Biochemist: The target is an ester cyclase from a Bacteroidota bacterium.

Target sequence: MATTDVVKLNEQVIETWNRHDTDKFLALCDESIVWTINKGPETFKGKQQVKEYFENWRNAFPDLNIRIRNTVSNADQISVEYEFTGTHKGDLRTRPDMPEINPTNKRVTAYGCYTARVKGGKLAEVNNYPDRLGLIDQLGVLESLHQSVH

Starting minibinder: MKFKLSKKDAELIKRVVEAIKTGAATEAEKEALRKELYDLYERAKKKAPKDKKFLQYLQALLFLLNS

Backbone model:
Amino acid sequence: MATTDVVKLNEQVIETWNRHDTDKFLALCDESIVWTINKGPETFKGKQQVKEYFENWRNAFPDLNIRIRNTVSNADQISVEYEFTGTHKGDLRTRPDMPEINPTNKRVTAYGCYTARVKGGKLAEVNNYPDRLGLIDQLGVLESLHQSVH
Amino acid sequence: MKFKLSKKDAELIKRVVEAIKTGAATEAEKEALRKELYDLYERAKKKAPKDKKFLQYLQALLFLLNS
Repeated sequence: MATTDVVKLNEQVIETWNRHDTDKFLALCDESIVWTINKGPETFKGKQQVKEYFENWRNAFPDLNIRIRNTVSNADQISVEYEFTGTHKGDLRTRPDMPEINPTNKRVTAYGCYTARVKGGKLAEVNNYPDRLGLIDQLGVLESLHQSVH
Repeated sequence: MKFKLSKKDAELIKRVVEAIKTGAATEAEKEALRKELYDLYERAKKKAPKDKKFLQYLQALLFLLNS
């Protein structure tokens, strides 16, 4: 795959996020895609789990927008610095079994970077390193109150 | 009605906040914190379901530990 083809694939993927185009997003993913956040327990394997991740963030932030800030790529890999913006209008969770953060109506601007590997013209692996603390802090839910005891 | 936060639970929250802010905790240490914090969340939800700001705060900490 040529370097320009990897960049074009990445641009198409970002467009699906910005347009909330779930079907197109999944069509750009390899069947065995692995999508990991901060190398931690927020990890999604296969199209069904990646679909749930995509829908969680799109529904939590209906006006979500991702802007590419910088790109470095070769024939089958890409590294991207990005800006995420949105207004927190829906329930937000890391996984289905975890408590949700109910809508705060706060607008956020968060930054991150990810690497991706491409296989057969499809997105096969994503390692995303978002500033989760910065995002959640902007929701105003970390200003609580209960540093006091009793 | 606000949840009465014990000294032990306040110390747990301090350890959780430190782990999130520094990023220095190992995954095993974070998993142990998640279990303790989830227990606190369930106790708080049962005993003070109307303390919405505190419950939301615990939800946010759990989100960050699972992220």

Structural biologist: Every structure and binding outcome here is predicted rather than measured.

Biochemist: What does the binder mutation S67F do?

Structural biologist: It underperforms in silico. S67, just past helix 3, hydrogen-bonds to target E42 and R132. Phenylalanine has no hydroxyl and rests against target N38 instead, apparently a poor exchange. The starting design remains the current lead.

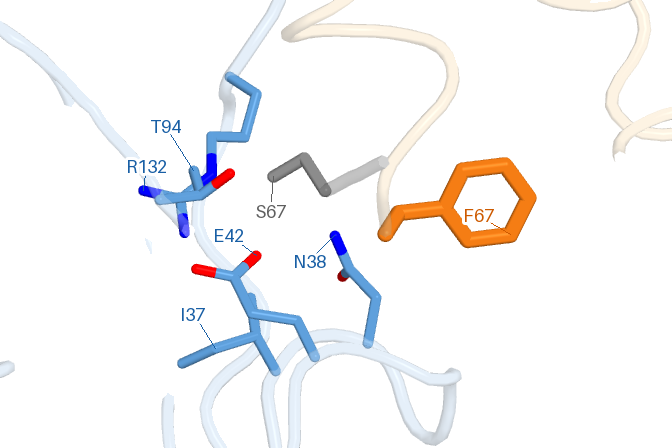
S67F near target N38, E42 and R132, with the old side chain gray, the new one orange and target residues blue. Only one of the repeated predictions is pictured each time, with dashes for its possible hydrogen bonds; some don't hold up in repeat predictions, and the text doesn't count them.

Biochemist: What about F54Y/F63Y, in helix 3?

Structural biologist: That mutant ranks worse. F63 nestles among target W57, L92, R93, T94, I101, R132 and I136; tyrosine loses W57 and R93. Position 54 gives up its faint contacts, and S67 its bond to target E42. A hydroxyl may suit this largely nonpolar pocket poorly, though the two mutations aren't separated.

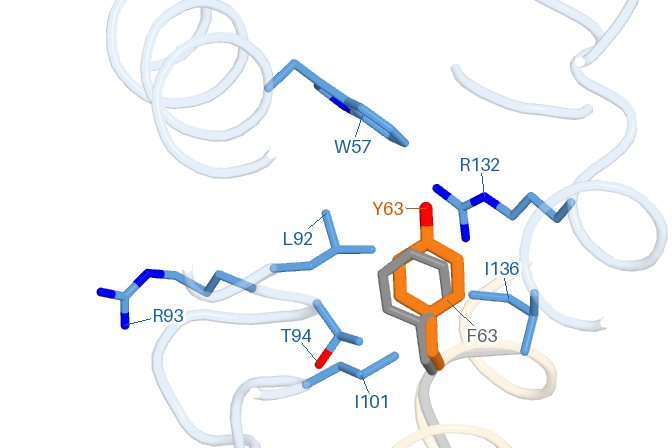
F63Y amid target W57, L92, R93 and I101.

Biochemist: And L64E, next door?

Structural biologist: It comes out far behind in the prediction. L64 lies against target R132, L133, I136 and L142, whereas the mutant has no reliable binding arrangement. Burying a charge in that greasy patch is probably costly, even beside an arginine.

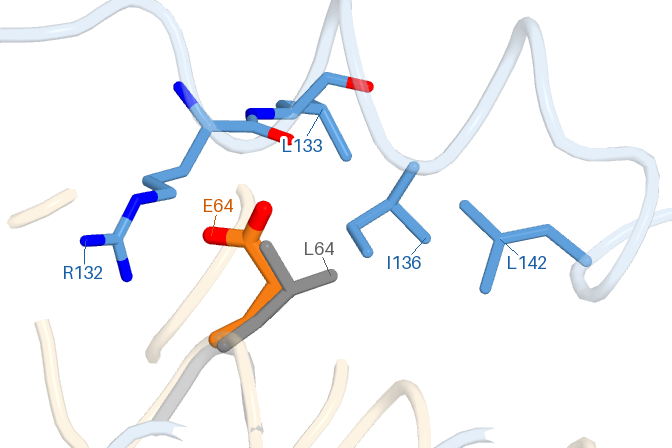
L64E with target R132, L133, I136 and L142.

Biochemist: How does A60W fare?

Structural biologist: It is predicted to bind far worse. This helix 3 alanine sits against target V141, and with tryptophan the binder cannot be placed confidently. The bulky ring likely has no room.

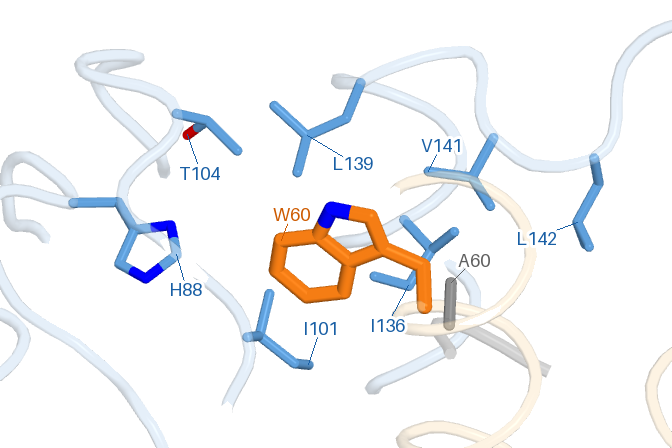
A60W near target I101, V141 and L142.

Biochemist: What happens with L64Y?

Structural biologist: The predicted effect is negative. Tyrosine only grazes target L133 and I136, and the hydrogen bonds from binder N66 and S67 to target R95 and E42 disappear. The patch seems to prefer leucine's compact, nonpolar shape.

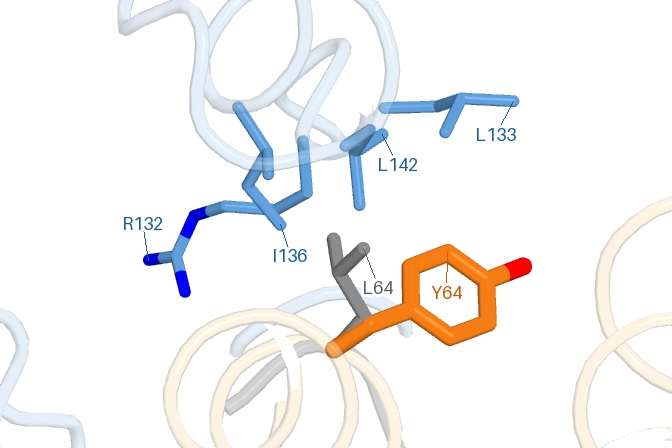
L64Y beside target R132, L133, I136 and L142.

Biochemist: And Y38H, in helix 2?

Structural biologist: It ranks about the same, so Y38 stays. Either ring leans on target P99, suggesting that this contact doesn't specifically need tyrosine.

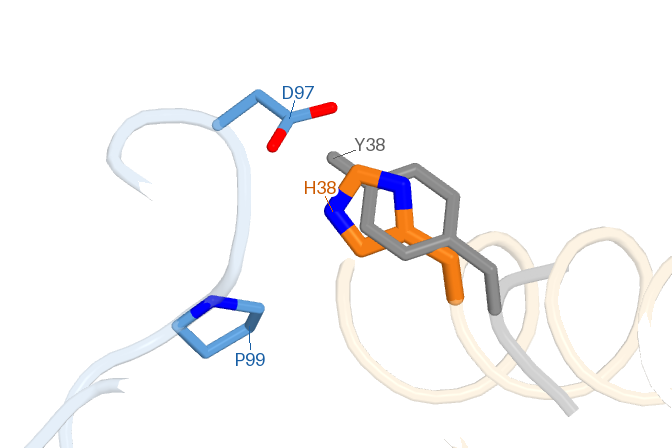
Y38H beside target D97 and P99.

Biochemist: What does F63V do?

Structural biologist: It underperforms in silico. Valine retains only target T94, I101 and I136, and S67 loses its bond to target E42. Valine is probably too short to fill phenylalanine's pocket.

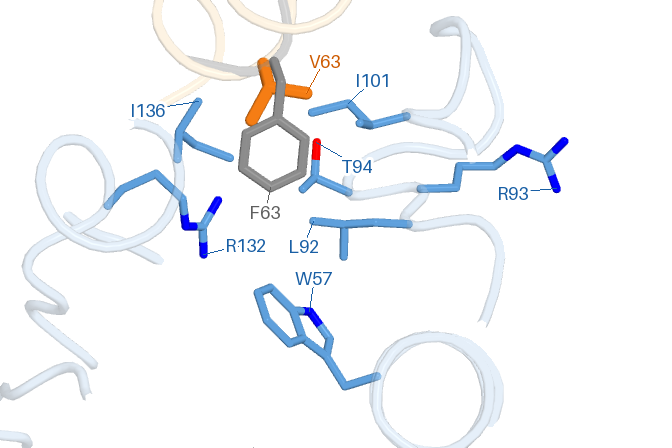
F63V among target W57, T94, I101 and I136.

Biochemist: How about Y57I, in the binder's helix 3?

Structural biologist: It comes out ahead in the prediction and becomes the current lead. Tyrosine touches target L142 and S144, while isoleucine meets L145. Binder L5 and I13 gain target V149, and F54 gains target S148, although A60 leaves target V141. The benefit may come from broader packing along the target's C-terminal stretch.

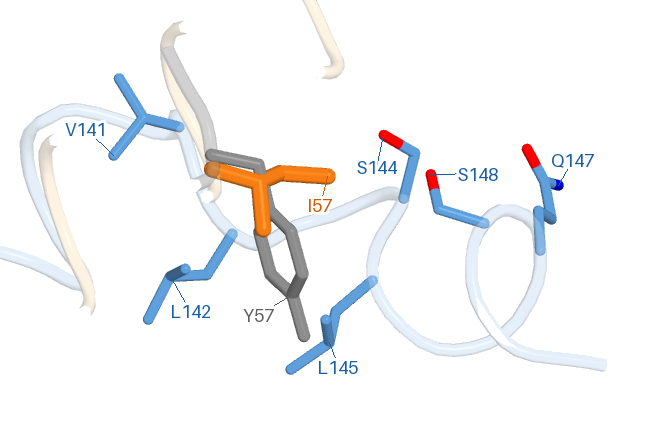
Y57I near target L142, S144, L145 and S148.

Biochemist: On that background, what about K14L/E27F/Y38V?

Structural biologist: It ranks worse. L14 in helix 1 and F27 in helix 2 firm up glancing contacts with target V149 and P41, respectively, while position 38 shifts from target P99 to M98. Losing the ring against proline might outweigh the added packing, but no single mutation can be blamed.

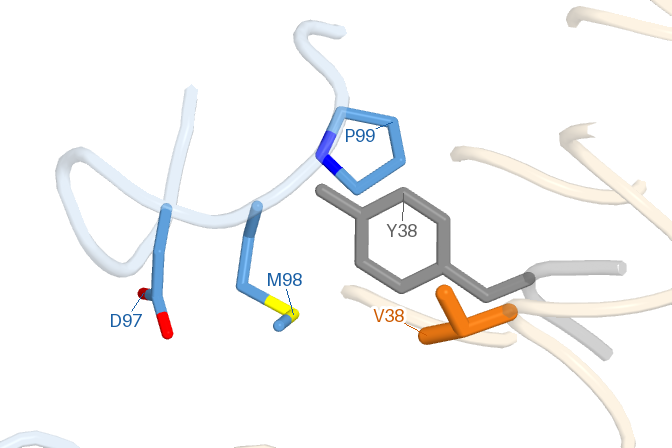
Y38V beside target D97, M98 and P99.

Biochemist: And E27Y alone?

Structural biologist: That mutant is predicted to bind worse. Tyrosine settles against target P41, which glutamate only brushes. Binder L62 gains target M98, but Q59 loses target I101. An aromatic here may shift the binder at the expense of packing elsewhere.

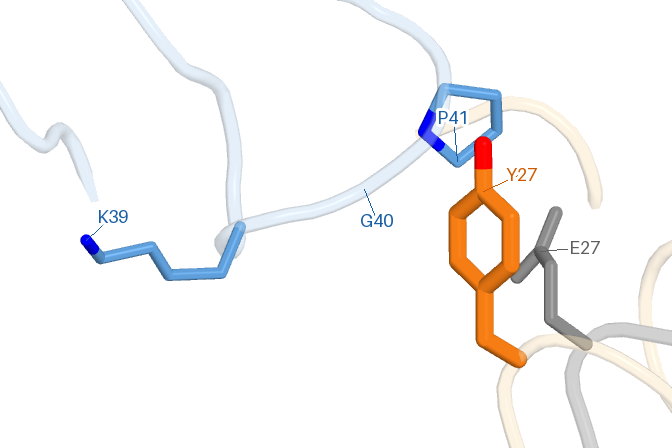
E27Y near target K39, G40 and P41.

Biochemist: What comes of Y38F/F54I/F63G?

Structural biologist: The predicted effect is strongly negative. No dependable complex emerges, so the new contacts are unknown. Y38 and F54 otherwise touch target P99 and S148, but emptying F63's pocket is the likeliest cause, given the valine result.

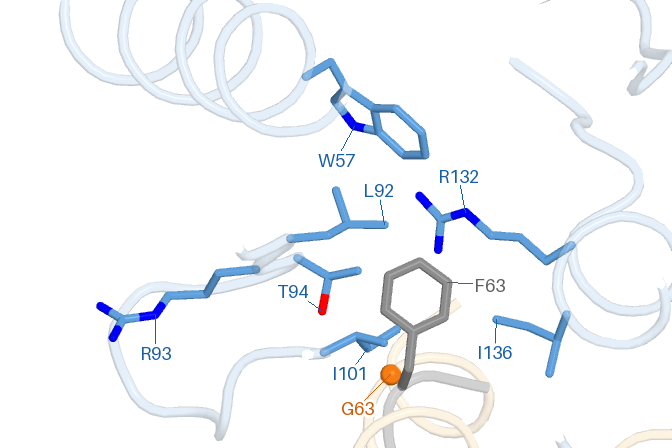
F63G amid target W57, L92, I101 and I136.

Biochemist: How does K14D compare?

Structural biologist: It comes out about level and isn't kept. Lysine skims target V149, whereas aspartate hydrogen-bonds to target H150. A bond at the chain's end may offer little over bonding to water.

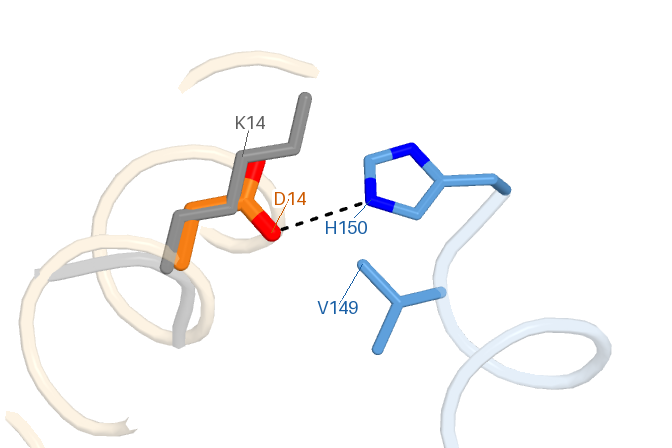
K14D beside target V149 and H150.

Biochemist: What about R34Y/I57Y?

Structural biologist: It ranks far worse. Position 34, in helix 2, moves from target P41 to M98, and the restored Y57 touches target L142 and L145. A60 switches from target L142 to V141, N66 loses target T94, and S67 loses its bond to target E42. Loosening the binder's tip may explain the drop.

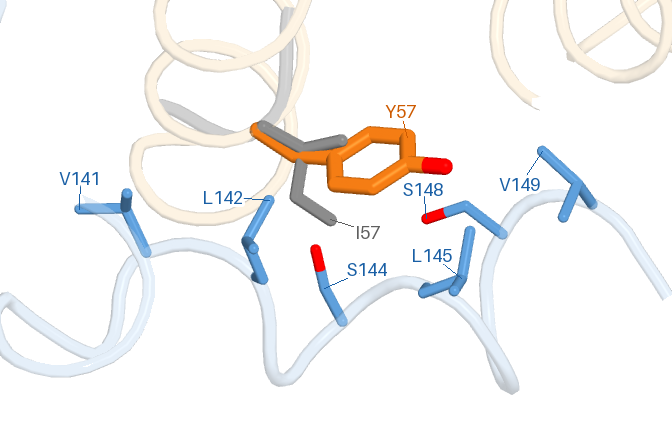
I57Y near target V141, L142 and L145.

Biochemist: And R34Y/I57Y/Q59R?

Structural biologist: This mutant outperforms the current lead in silico, and all three mutations carry forward. In helix 3, Q59 hydrogen-bonds to the backbone of target E100; arginine lies along E100 and bonds to target N102. Y34 again meets target M98, Y57 spreads across target L142, S144, L145 and V149, and Q56 gains target I101 and N102, though binder L5 and F54 lose their contacts. Only Q59R differs from the previous mutant, so it accounts for the turnaround on this background, perhaps because its longer reach secures that target loop.

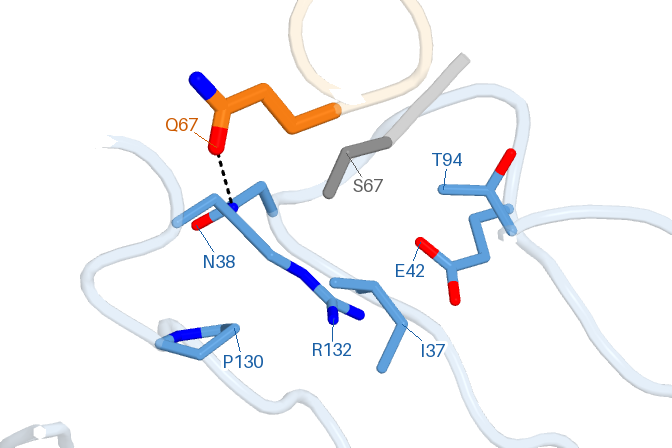
Biochemist: What does L5V/A60G/S67Q do?

Structural biologist: Taken against the earlier Y57I lead, from which it derives before R34Y/I57Y/Q59R is adopted, it comes out behind in the prediction. L5, in a loop, and A60 trade packing against target V149 and L142 for faint contacts. Q67 hydrogen-bonds to target N38 instead of E42 and R132. Both thinner packing and redirected bonds could contribute.

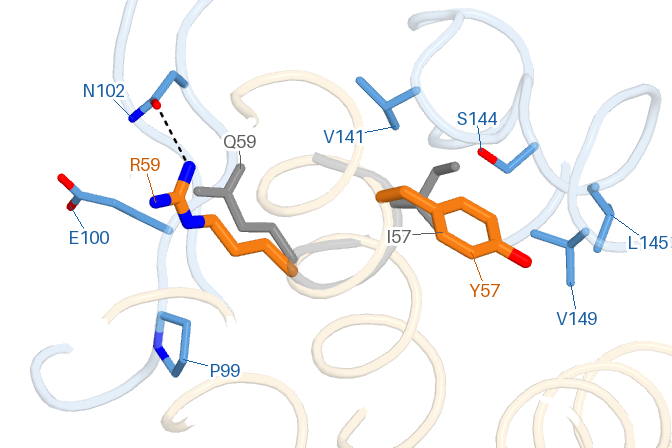
Biochemist: With R34Y/I57Y/Q59R in place, how does A28S/R59Q/S67Q fare?

Structural biologist: It is predicted to bind far worse, with no trustworthy placement. A28 in helix 2 has no lasting contact, whereas R59 bonds to target N102 and S67 to target E42 and R132. Replacing those two is the more plausible cause.

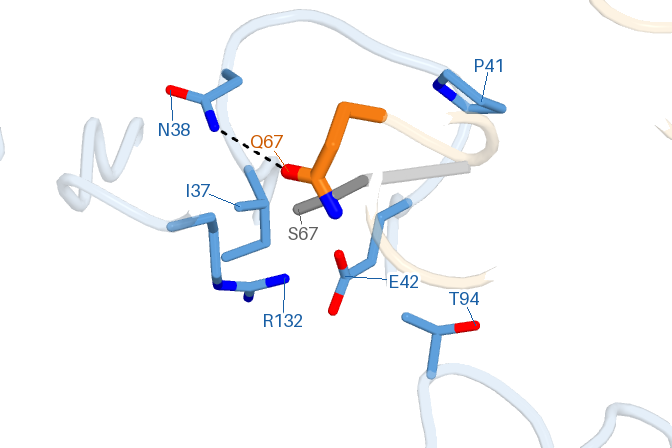
S67Q near target N38, P41, E42 and R132.

Biochemist: What about L62F/L64M, in helix 3?

Structural biologist: It underperforms in silico. F62 adds target M98 to its P99 contact, but M64 loses target L142. Binder E31 gains a salt bridge to target R95 and Y34 a hydrogen bond to target D97, while I20 loses target L133 and F63 loses target R93. The new polar contacts apparently don't repay the disturbed packing.

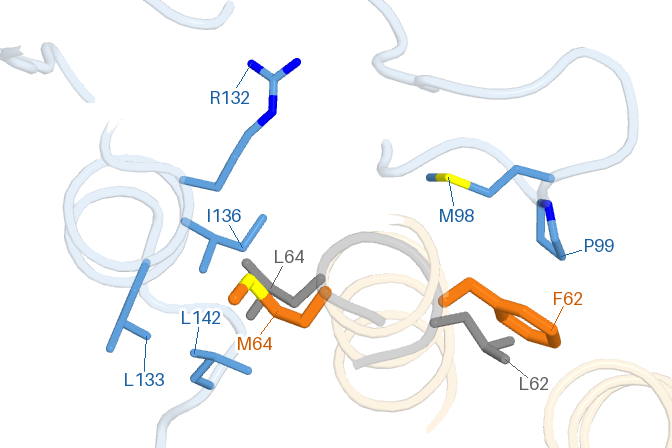
L62F/L64M with target M98, P99, L133 and L142.

Biochemist: And L40V/F54I?

Structural biologist: The predicted effect is positive, and both are kept. Neither position, in helices 2 and 3 respectively, touches the target consistently before or after, so the contacts don't explain the gain.

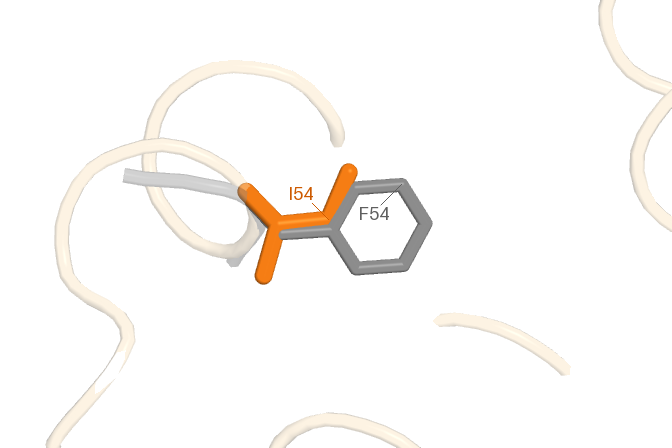
F54I, with no target residue close enough to draw.

Biochemist: Which design ranks best overall?

Structural biologist: That one, which differs from the start by R34Y/L40V/F54I/Q59R. It ranks far better than the start, with a confidently predicted interface.

Final sequence: MKFKLSKKDAELIKRVVEAIKTGAATEAEKEALYKELYDVYERAKKKAPKDKKILQYLRALLFLLNS

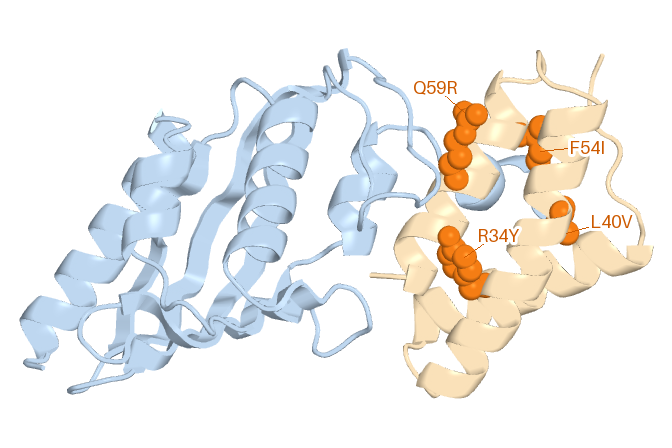
The final complex, with the target pale blue, the binder pale orange and side chains that differ from the start as orange spheres.

Biochemist: So what does this target want from a binder?

Structural biologist: The predictions favor an interface carried by helix 3: phenylalanine at 63 in the pocket around target W57, L92 and I101, leucine at 64 against target L133, I136 and L142, and a small alanine at 60 beside target V141. Hydrogen bonds flank that core, from R59 to target N102, N66 to target T94 and R95, and S67 to target E42 and R132. Position 57 depends on context, with isoleucine favored alongside Q59 and tyrosine doing well alongside Y34 and R59. A ring at 38 seems to suit target P99.

The predictions disfavor charge or tyrosine at 64, great bulk at 60, a smaller residue at 63, replacing S67, and aromatics at 27. Extra peripheral contacts seldom appear to compensate for disturbing the core.